# Tuning an antibody against a DUF4926 protein

The target is a DUF4926 domain-containing protein from a Phycisphaerales bacterium, and the sequence used here may be just one domain of it. The site spreads across several strands and their neighboring loops and helices.

Target sequence: MLKEHDVVTAIVNVPAEGLLAGDVGAVVHCYPEGDVYEVDFLDEQGRHKCVATLTGQQVMRLNLVSLSA

Starting antibody Fv: VH: EVQLVESGGGLVQPGGSLRLSCVASGLSFGPYKMSWVRQAPGKGLEWVSAIKVSSDKKYYSDSVKGRFTISRDSSMNTLYLQMDSLRVEDTAVYFCARFLIYSVPSNGVPGEAIDYWGQGTLVTVSS VL: QSVVTQPPSVSAAPGQKVTISCSGGSFKFGIDGVSWYQQLPGTAPKLLIYDISKRPSGIPDRFSGSKSGTSATLDITGLQTGDEADYYCGTYDYSLKAYVFGGGTKLTVL

Co-folded model of the target and the binder:
Amino acid sequence: MLKEHDVVTAIVNVPAEGLLAGDVGAVVHCYPEGDVYEVDFLDEQGRHKCVATLTGQQVMRLNLVSLSA
Amino acid sequence: EVQLVESGGGLVQPGGSLRLSCVASGLSFGPYKMSWVRQAPGKGLEWVSAIKVSSDKKYYSDSVKGRFTISRDSSMNTLYLQMDSLRVEDTAVYFCARFLIYSVPSNGVPGEAIDYWGQGTLVTVSS
Amino acid sequence: QSVVTQPPSVSAAPGQKVTISCSGGSFKFGIDGVSWYQQLPGTAPKLLIYDISKRPSGIPDRFSGSKSGTSATLDITGLQTGDEADYYCGTYDYSLKAYVFGGGTKLTVL
């Protein structure tokens, strides 16, 4: 289960949203009845790409603590 | 208690316009997909329109495309349906509705159901 | 075919069981879940079942749902006179790219 503000990557393509595996975003909402989220994706320049409704099977949490070194 | 309350229905001539409103209490619209569903007298349910402001998407059934406009005022927790070029077949009770979103285990994509309904507002289009 | 079909009516006596069917014309019917709605006379619809078989809080377990192939069913056991209502299934329809309802089934409790 993901939490708001978790950083995630798409692990499948989501053509309806224009998303490719590897796109990075942040969880901005967690729906109460399941493993479903609103995820705010960014492009390569850090600009807003889209907000998509995705399941936990479509994304993977990134551990940003490892990146602070 | 959670409530969705519709208003703005009434009697209108064919070709006329009406604006429906839906106000929520005890319930935040938030990022949820919100919808209008209608029911003509003595008939079944027909999905009309939906809006998902988080993704900036609006959806319309073919029967209303180009004539109806859905919108939301997030500061007022209010959903609207602007109905233009009304026809006799648009006569119905119009319900405000909120979509429940869930994960479908078998295919890993989101599924949808409507978990909250208003009591409806009657629109009558008659000469 | 995008039409979702339900029998127009069913009836049974108090205490009995009824089954209401909901059929689509495509193998994709209900792959994203099927919902069932109860509409008591003069009232708004209420969600009974979502994701084929899940009950929201407050819905008694005498309401149950299932799906096999292109057909979903709502079972109501221990029928009560208060169950007399119209019942609709709902699902996302891939050919229409829209949420759709079945035509509705009137349940009469005799």

The structures and binding effects below are a prediction model's educated guesses, and none has been measured. Residues are numbered sequentially along each chain, without an antibody numbering scheme. Each step modifies the incumbent, the best design so far.

## Step 1: heavy-chain Tyr32Phe and Ile101Phe

For the Tyr32Phe/Ile101Phe variant, binding to the target probably deteriorates. Position 32 in CDR-H1 loses its hydroxyl, keeps its contact with target Tyr31 and adds target Pro32. In CDR-H3, Phe101 rests on target Tyr31 and Val36, as isoleucine does, and also reaches target Thr53. These extra contacts don't explain the decline, and neither substitution can be blamed alone. The starting design stays.

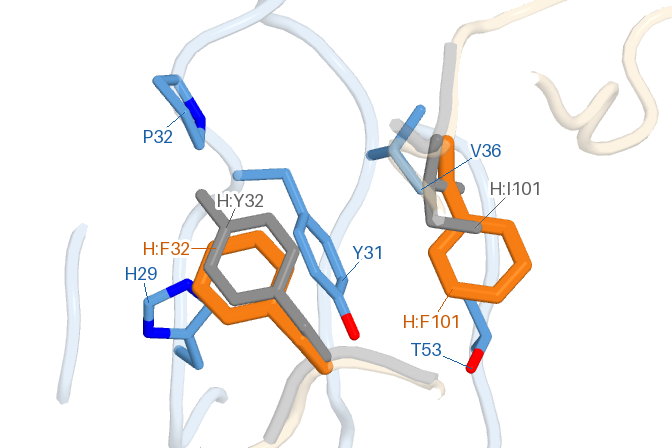
Heavy-chain Tyr32Phe and Ile101Phe, old side chains gray and new ones orange, with target Tyr31, Pro32, Val36 and Thr53 in blue. Each close-up shows one of several predicted models, with close polar atoms joined by dashes; a bond that most other predictions lack is treated as absent in the text.

## Step 2: heavy-chain Tyr102Asp and Ser103Ala

Predicted binding by the Tyr102Asp/Ser103Ala variant trails far behind the incumbent's. Both original CDR-H3 residues only graze the target: Tyr102 at target Val36, and Ser103 at target Asp35, Val36, Thr55 and Gln57. The variant cannot be placed reliably, so its contacts are unknown. A new negative charge near target Asp35 might be unwelcome, or the loop might change shape. Both substitutions are dropped.

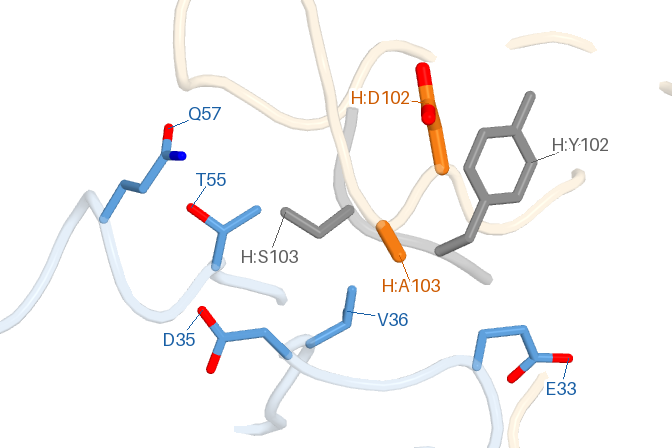
Heavy-chain Tyr102Asp and Ser103Ala with target Asp35, Val36, Thr55 and Gln57.

## Step 3: heavy-chain Val109Ser

By the model's reckoning, the Val109Ser variant is a weaker binder than the incumbent. Either residue at this CDR-H3 position merely brushes target Thr55 and Gln58. Farther away, however, target Glu38 loses its salt bridge to heavy-chain Lys52 and its packing with heavy-chain Pro31. A nonpolar side chain here may help set how the whole antibody sits. Valine stays.

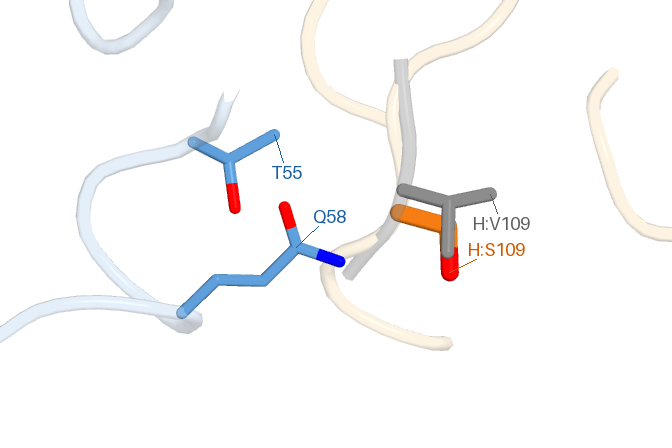
Heavy-chain Val109Ser beside target Thr55 and Gln58.

## Step 4: heavy-chain Tyr32Met and Gly108His

Let's talk about Tyr32Met with Gly108His. The pair badly hurts predicted binding and is discarded. In the incumbent, heavy-chain Tyr32 leans on target Tyr31, while Gly108 in CDR-H3 hydrogen-bonds through its backbone to target Thr55. No trustworthy arrangement emerges for the variant. Glycine permits close approaches and backbone angles that histidine may not, although losing the aromatic ring could also contribute.

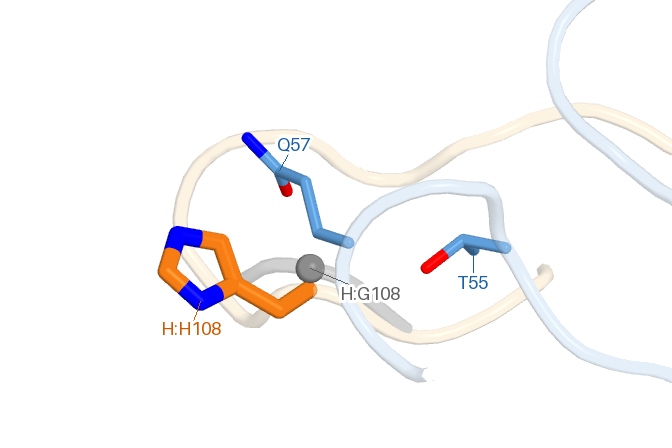
Heavy-chain Gly108His with target Thr55 and Gln57.

## Step 5: heavy-chain Ser54Ala and Ile101Leu

For the Ser54Ala/Ile101Leu variant, binding probably improves. In CDR-H2, position 54 trades a hydrogen bond to target Glu38 for packing against target His29. Heavy-chain Leu101 keeps isoleucine's partners, target Tyr31 and Val36.

CDR-H1 contacts shift too. Heavy-chain Pro31 stops packing against target His29 and Glu38, gaining a backbone hydrogen bond to that histidine and contact with target Pro32. Heavy-chain Tyr32 switches from target Tyr31 to Pro32. This suggests a more comfortable seating, though either substitution could be responsible. Both carry forward.

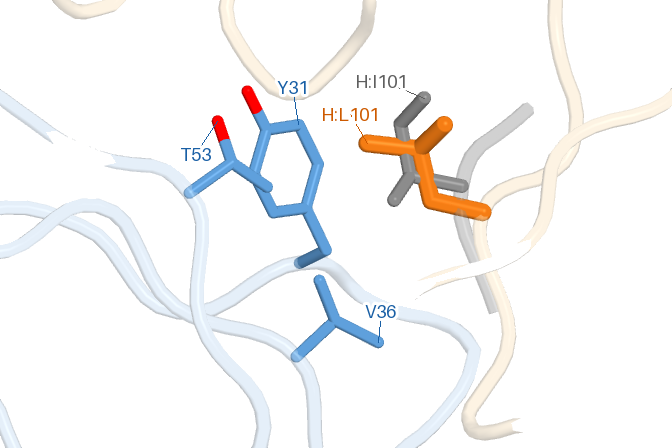
Heavy-chain Ile101Leu with target Tyr31, Val36 and Thr53.

## Step 6: heavy-chain Val109Asn and Pro110Ser

Modelled binding by the Val109Asn/Pro110Ser variant falls far short of the incumbent's. Heavy-chain Pro110 lies against target Leu54 and Thr55, while its neighbor Val109 skims target Thr55 and Gln58. With both replaced, the model finds no convincing fit. Making two nonpolar residues polar while removing proline's rigidity may unsettle CDR-H3. Neither change is kept.

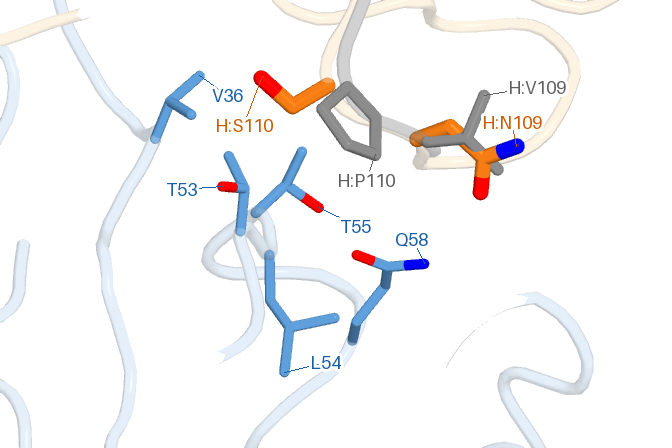
Heavy-chain Val109Asn and Pro110Ser, overlaid on the earlier design's pose, with target Leu54, Thr55 and Gln58.

## Step 7: heavy-chain Ser55Ile

The model rates the Ser55Ile variant a stronger binder than the incumbent. This CDR-H2 serine touches target Glu38 and hydrogen-bonds to it. Isoleucine gives up the bond, keeps the packing and extends to target Val51. Meanwhile, heavy-chain Lys52 gains a salt bridge with target Glu38, and heavy-chain Lys57 loses a hydrogen bond to the backbone of target Val51. The added carbon surface and the salt bridge plausibly outweigh the lost bonds. Ile55 joins the incumbent.

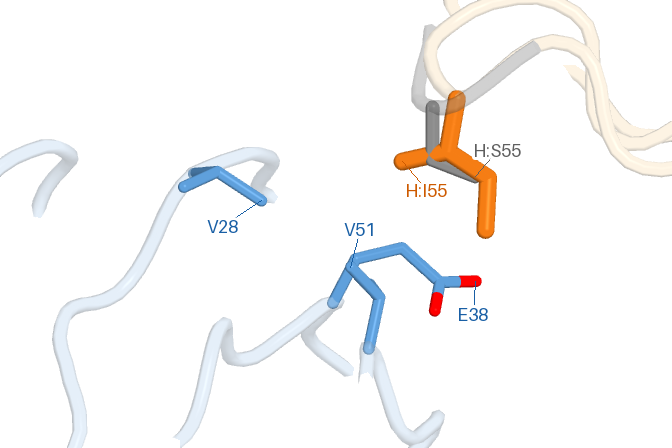
Heavy-chain Ser55Ile with target Val28, Glu38 and Val51.

## Step 8: heavy-chain Gly30Glu and Tyr102Ser

Consider Gly30Glu with Tyr102Ser. Together they sharply weaken predicted binding, so the incumbent stands. Heavy-chain Gly30 and Tyr102 make only glancing contact with target His29 and Val36, respectively, and the variant's placement is too uncertain to interpret. As in step 2, a large loss accompanies removal of Tyr102. Its ring may support CDR-H3, but each case includes a second substitution.

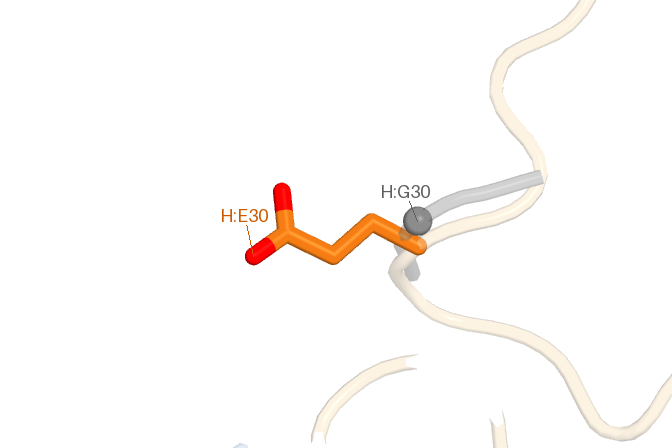
Heavy-chain Gly30Glu, overlaid on the earlier design's pose, with no target residue near enough to draw.

## Step 9: heavy-chain Pro31Ile

For the Pro31Ile variant, binding probably stays about the same. Isoleucine preserves the backbone hydrogen bond to target His29 and the contact with target Pro32, and adds packing against the histidine. That extra contact brings no evident benefit, so proline remains.

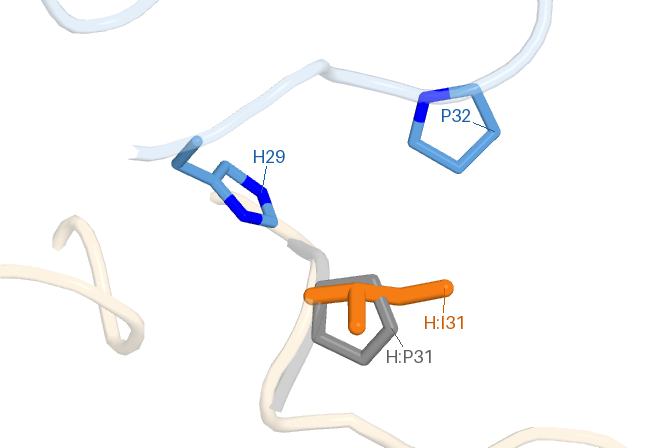
Heavy-chain Pro31Ile beside target His29 and Pro32.

## Step 10: heavy-chain Pro110Thr

Computed binding by the Pro110Thr variant resembles the incumbent's. Proline's packing against target Leu54 and Thr55 gives way to light contact with those residues and with target Val36 and Thr53. The ring therefore seems dispensable, suggesting that step 6 reflects Asn109, serine in particular at 110, or their combination. The incumbent keeps proline.

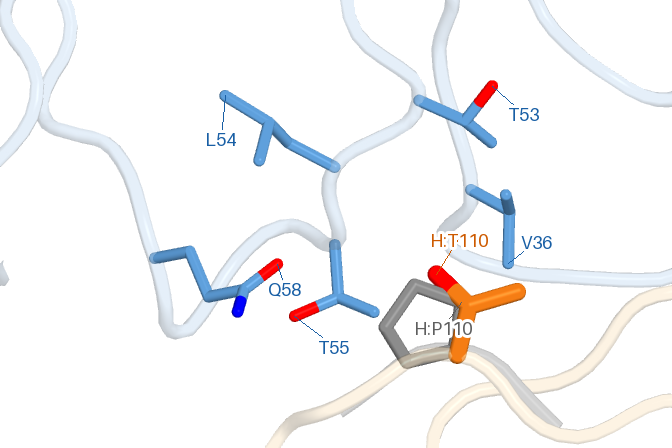
Heavy-chain Pro110Thr with target Val36, Thr53, Leu54 and Thr55.

## Step 11: heavy-chain Lys33Val and Lys52Arg

By the model's reckoning, the Lys33Val/Lys52Arg variant is a far weaker binder than the incumbent. Heavy-chain Lys33 scarcely reaches target Tyr31, but heavy-chain Lys52 forms a salt bridge with target Glu38 and a hydrogen bond to target Thr53. The variant yields no dependable complex. Arginine keeps the charge, yet its broader tip may fit poorly, or Lys33 may matter more than its contacts suggest. Both lysines stay.

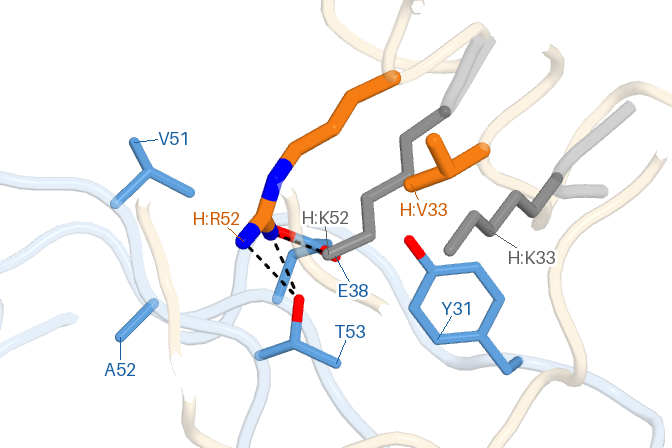
Heavy-chain Lys33Val and Lys52Arg with target Tyr31, Glu38 and Thr53.

## Step 12: heavy-chain Ile55Val and light-chain Ala98Val

Let's talk about Ile55Val with Ala98Val. The pair helps predicted binding. The shorter heavy-chain Val55 still meets target Glu38 but lets go of target Val51. Position 98 in CDR-L3 has no consistent target contact before or after, yet nearby light-chain Tyr94 gains packing against target Ala16 and Glu17, plus a hydrogen bond to that glutamate. Val98 may nudge its loop toward this helix, although the two substitutions' effects cannot be separated. Both enter the incumbent.

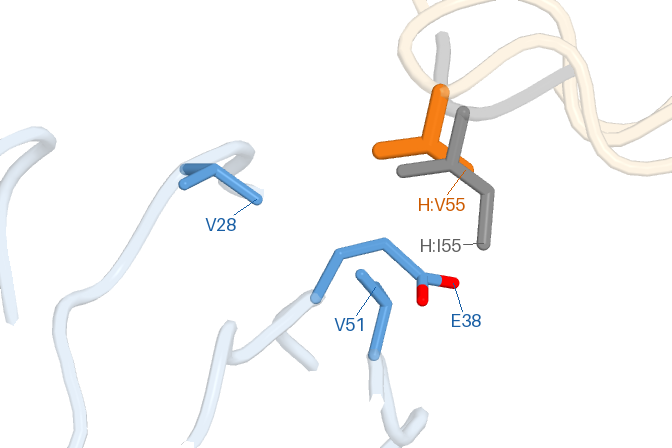
Heavy-chain Ile55Val with target Val28, Glu38 and Val51.

## Step 13: heavy-chain Val55Arg and Val109Leu

For the Val55Arg/Val109Leu variant, binding probably changes little. Heavy-chain position 55 exchanges packing against target Glu38 for target Val28, with no new salt bridge despite arginine's charge. Heavy-chain Leu109 brushes target Thr55 and Gln58 as valine does, and its tolerance fits a preference for nonpolar residues there. Neither substitution is adopted.

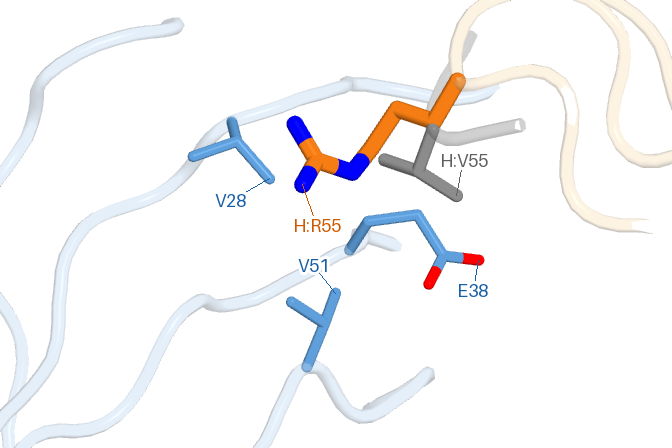
Heavy-chain Val55Arg with target Val28, Glu38 and Val51.

## Step 14: heavy-chain Pro31Asp

Predicted binding by the Pro31Asp variant roughly matches the incumbent's. Aspartate retains the backbone hydrogen bond to target His29 and the packing with target Pro32, while heavy-chain Val55 picks up target Val51. Proline, isoleucine and aspartate perform alike, presumably because the backbone does much of the work here. Proline stays.

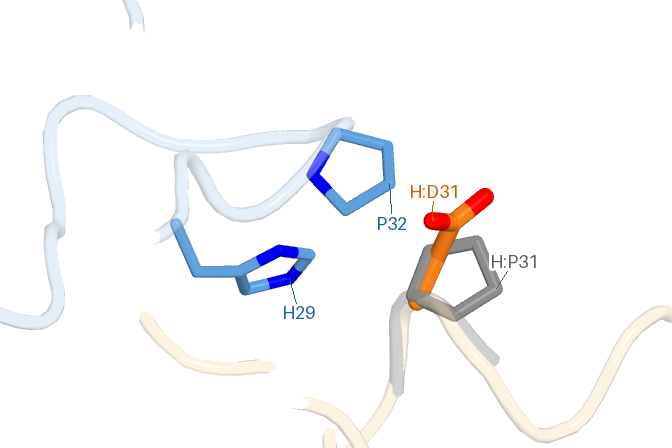
Heavy-chain Pro31Asp beside target His29 and Pro32.

## Step 15: heavy-chain Tyr32Pro and light-chain Tyr94Arg

The model judges the Tyr32Pro/Tyr94Arg variant a weaker binder than the incumbent. Light-chain Tyr94 nestles against target Val14, Ala16, Glu17 and Thr53, hydrogen-bonding to the glutamate and the threonine's backbone. Arginine only grazes target Ala16 and Thr53. Heavy-chain position 32 loses its hold on target Pro32 and just skims target Tyr31.

Elsewhere, heavy-chain Pro31 shifts its packing from target Pro32 to His29, and heavy-chain Lys52 loses its salt bridge. New contacts from heavy-chain Val55 and Pro110 to target Val51 and Thr53, respectively, apparently cannot compensate. Either substitution could drive the decline, and both are dropped.

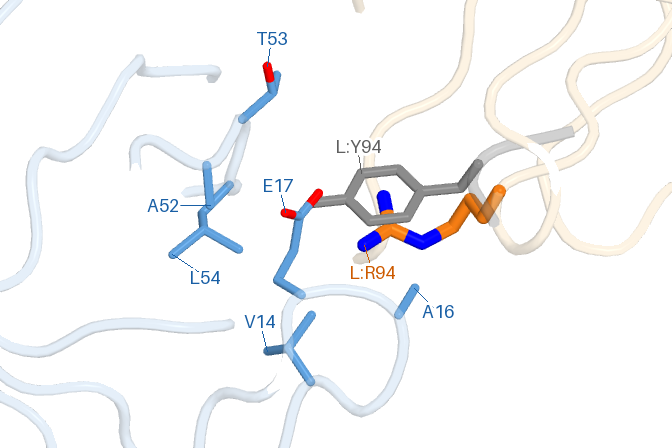
Light-chain Tyr94Arg with target Val14, Ala16, Glu17 and Thr53.

## The resulting design

The best design comes from step 12 and carries heavy-chain Ser54Ala, Ser55Val and Ile101Leu with light-chain Ala98Val. It is predicted to bind far better than the start, and its interface is modelled with confidence.

Final sequence: VH: EVQLVESGGGLVQPGGSLRLSCVASGLSFGPYKMSWVRQAPGKGLEWVSAIKVAVDKKYYSDSVKGRFTISRDSSMNTLYLQMDSLRVEDTAVYFCARFLLYSVPSNGVPGEAIDYWGQGTLVTVSS VL: QSVVTQPPSVSAAPGQKVTISCSGGSFKFGIDGVSWYQQLPGTAPKLLIYDISKRPSGIPDRFSGSKSGTSATLDITGLQTGDEADYYCGTYDYSLKVYVFGGGTKLTVL

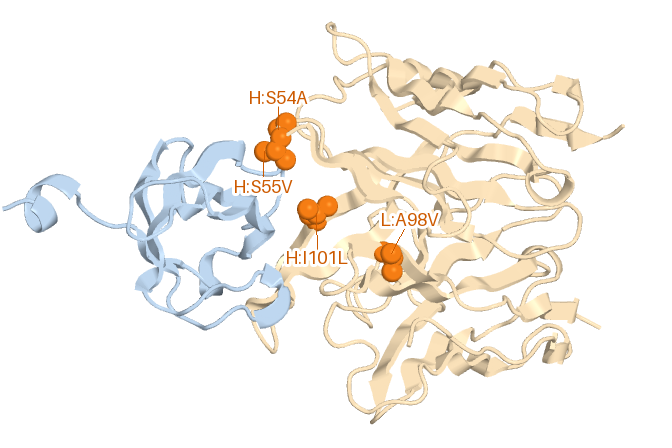
The final complex, with the target pale blue, the binder pale orange and side chains that differ from the start as orange spheres.

## What this target wants

The predictions favor lysines opposite two target glutamates: heavy-chain Lys52 at Glu38 and light-chain Lys97 at Glu17. They also favor tyrosine at light-chain 94, where one residue can both pack and hydrogen-bond between target Glu17 and Thr53.

Around these, the preferred heavy chain supplies mostly aliphatic packing: Ala54 against target His29, Val55 against target Glu38, and Leu101 against target Tyr31 and Val36. Heavy-chain Tyr32 adds a ring against target Pro32. In CDR-H3, Ser103 hydrogen-bonds to target Gln57, the Gly108 backbone bonds to target Thr55, and position 109 seems best kept nonpolar. Heavy-chain position 31 accepts varied side chains, and 110 takes proline or threonine.

The predictions argue against serine at heavy-chain 109. With less certainty, because these substitutions come in pairs, they also discourage phenylalanine at heavy-chain 101, bulk at heavy-chain 108, and replacing heavy-chain Tyr32, Lys33, Lys52 or Tyr102, or light-chain Tyr94. Even a residue that hardly meets the target may be positioning those that do.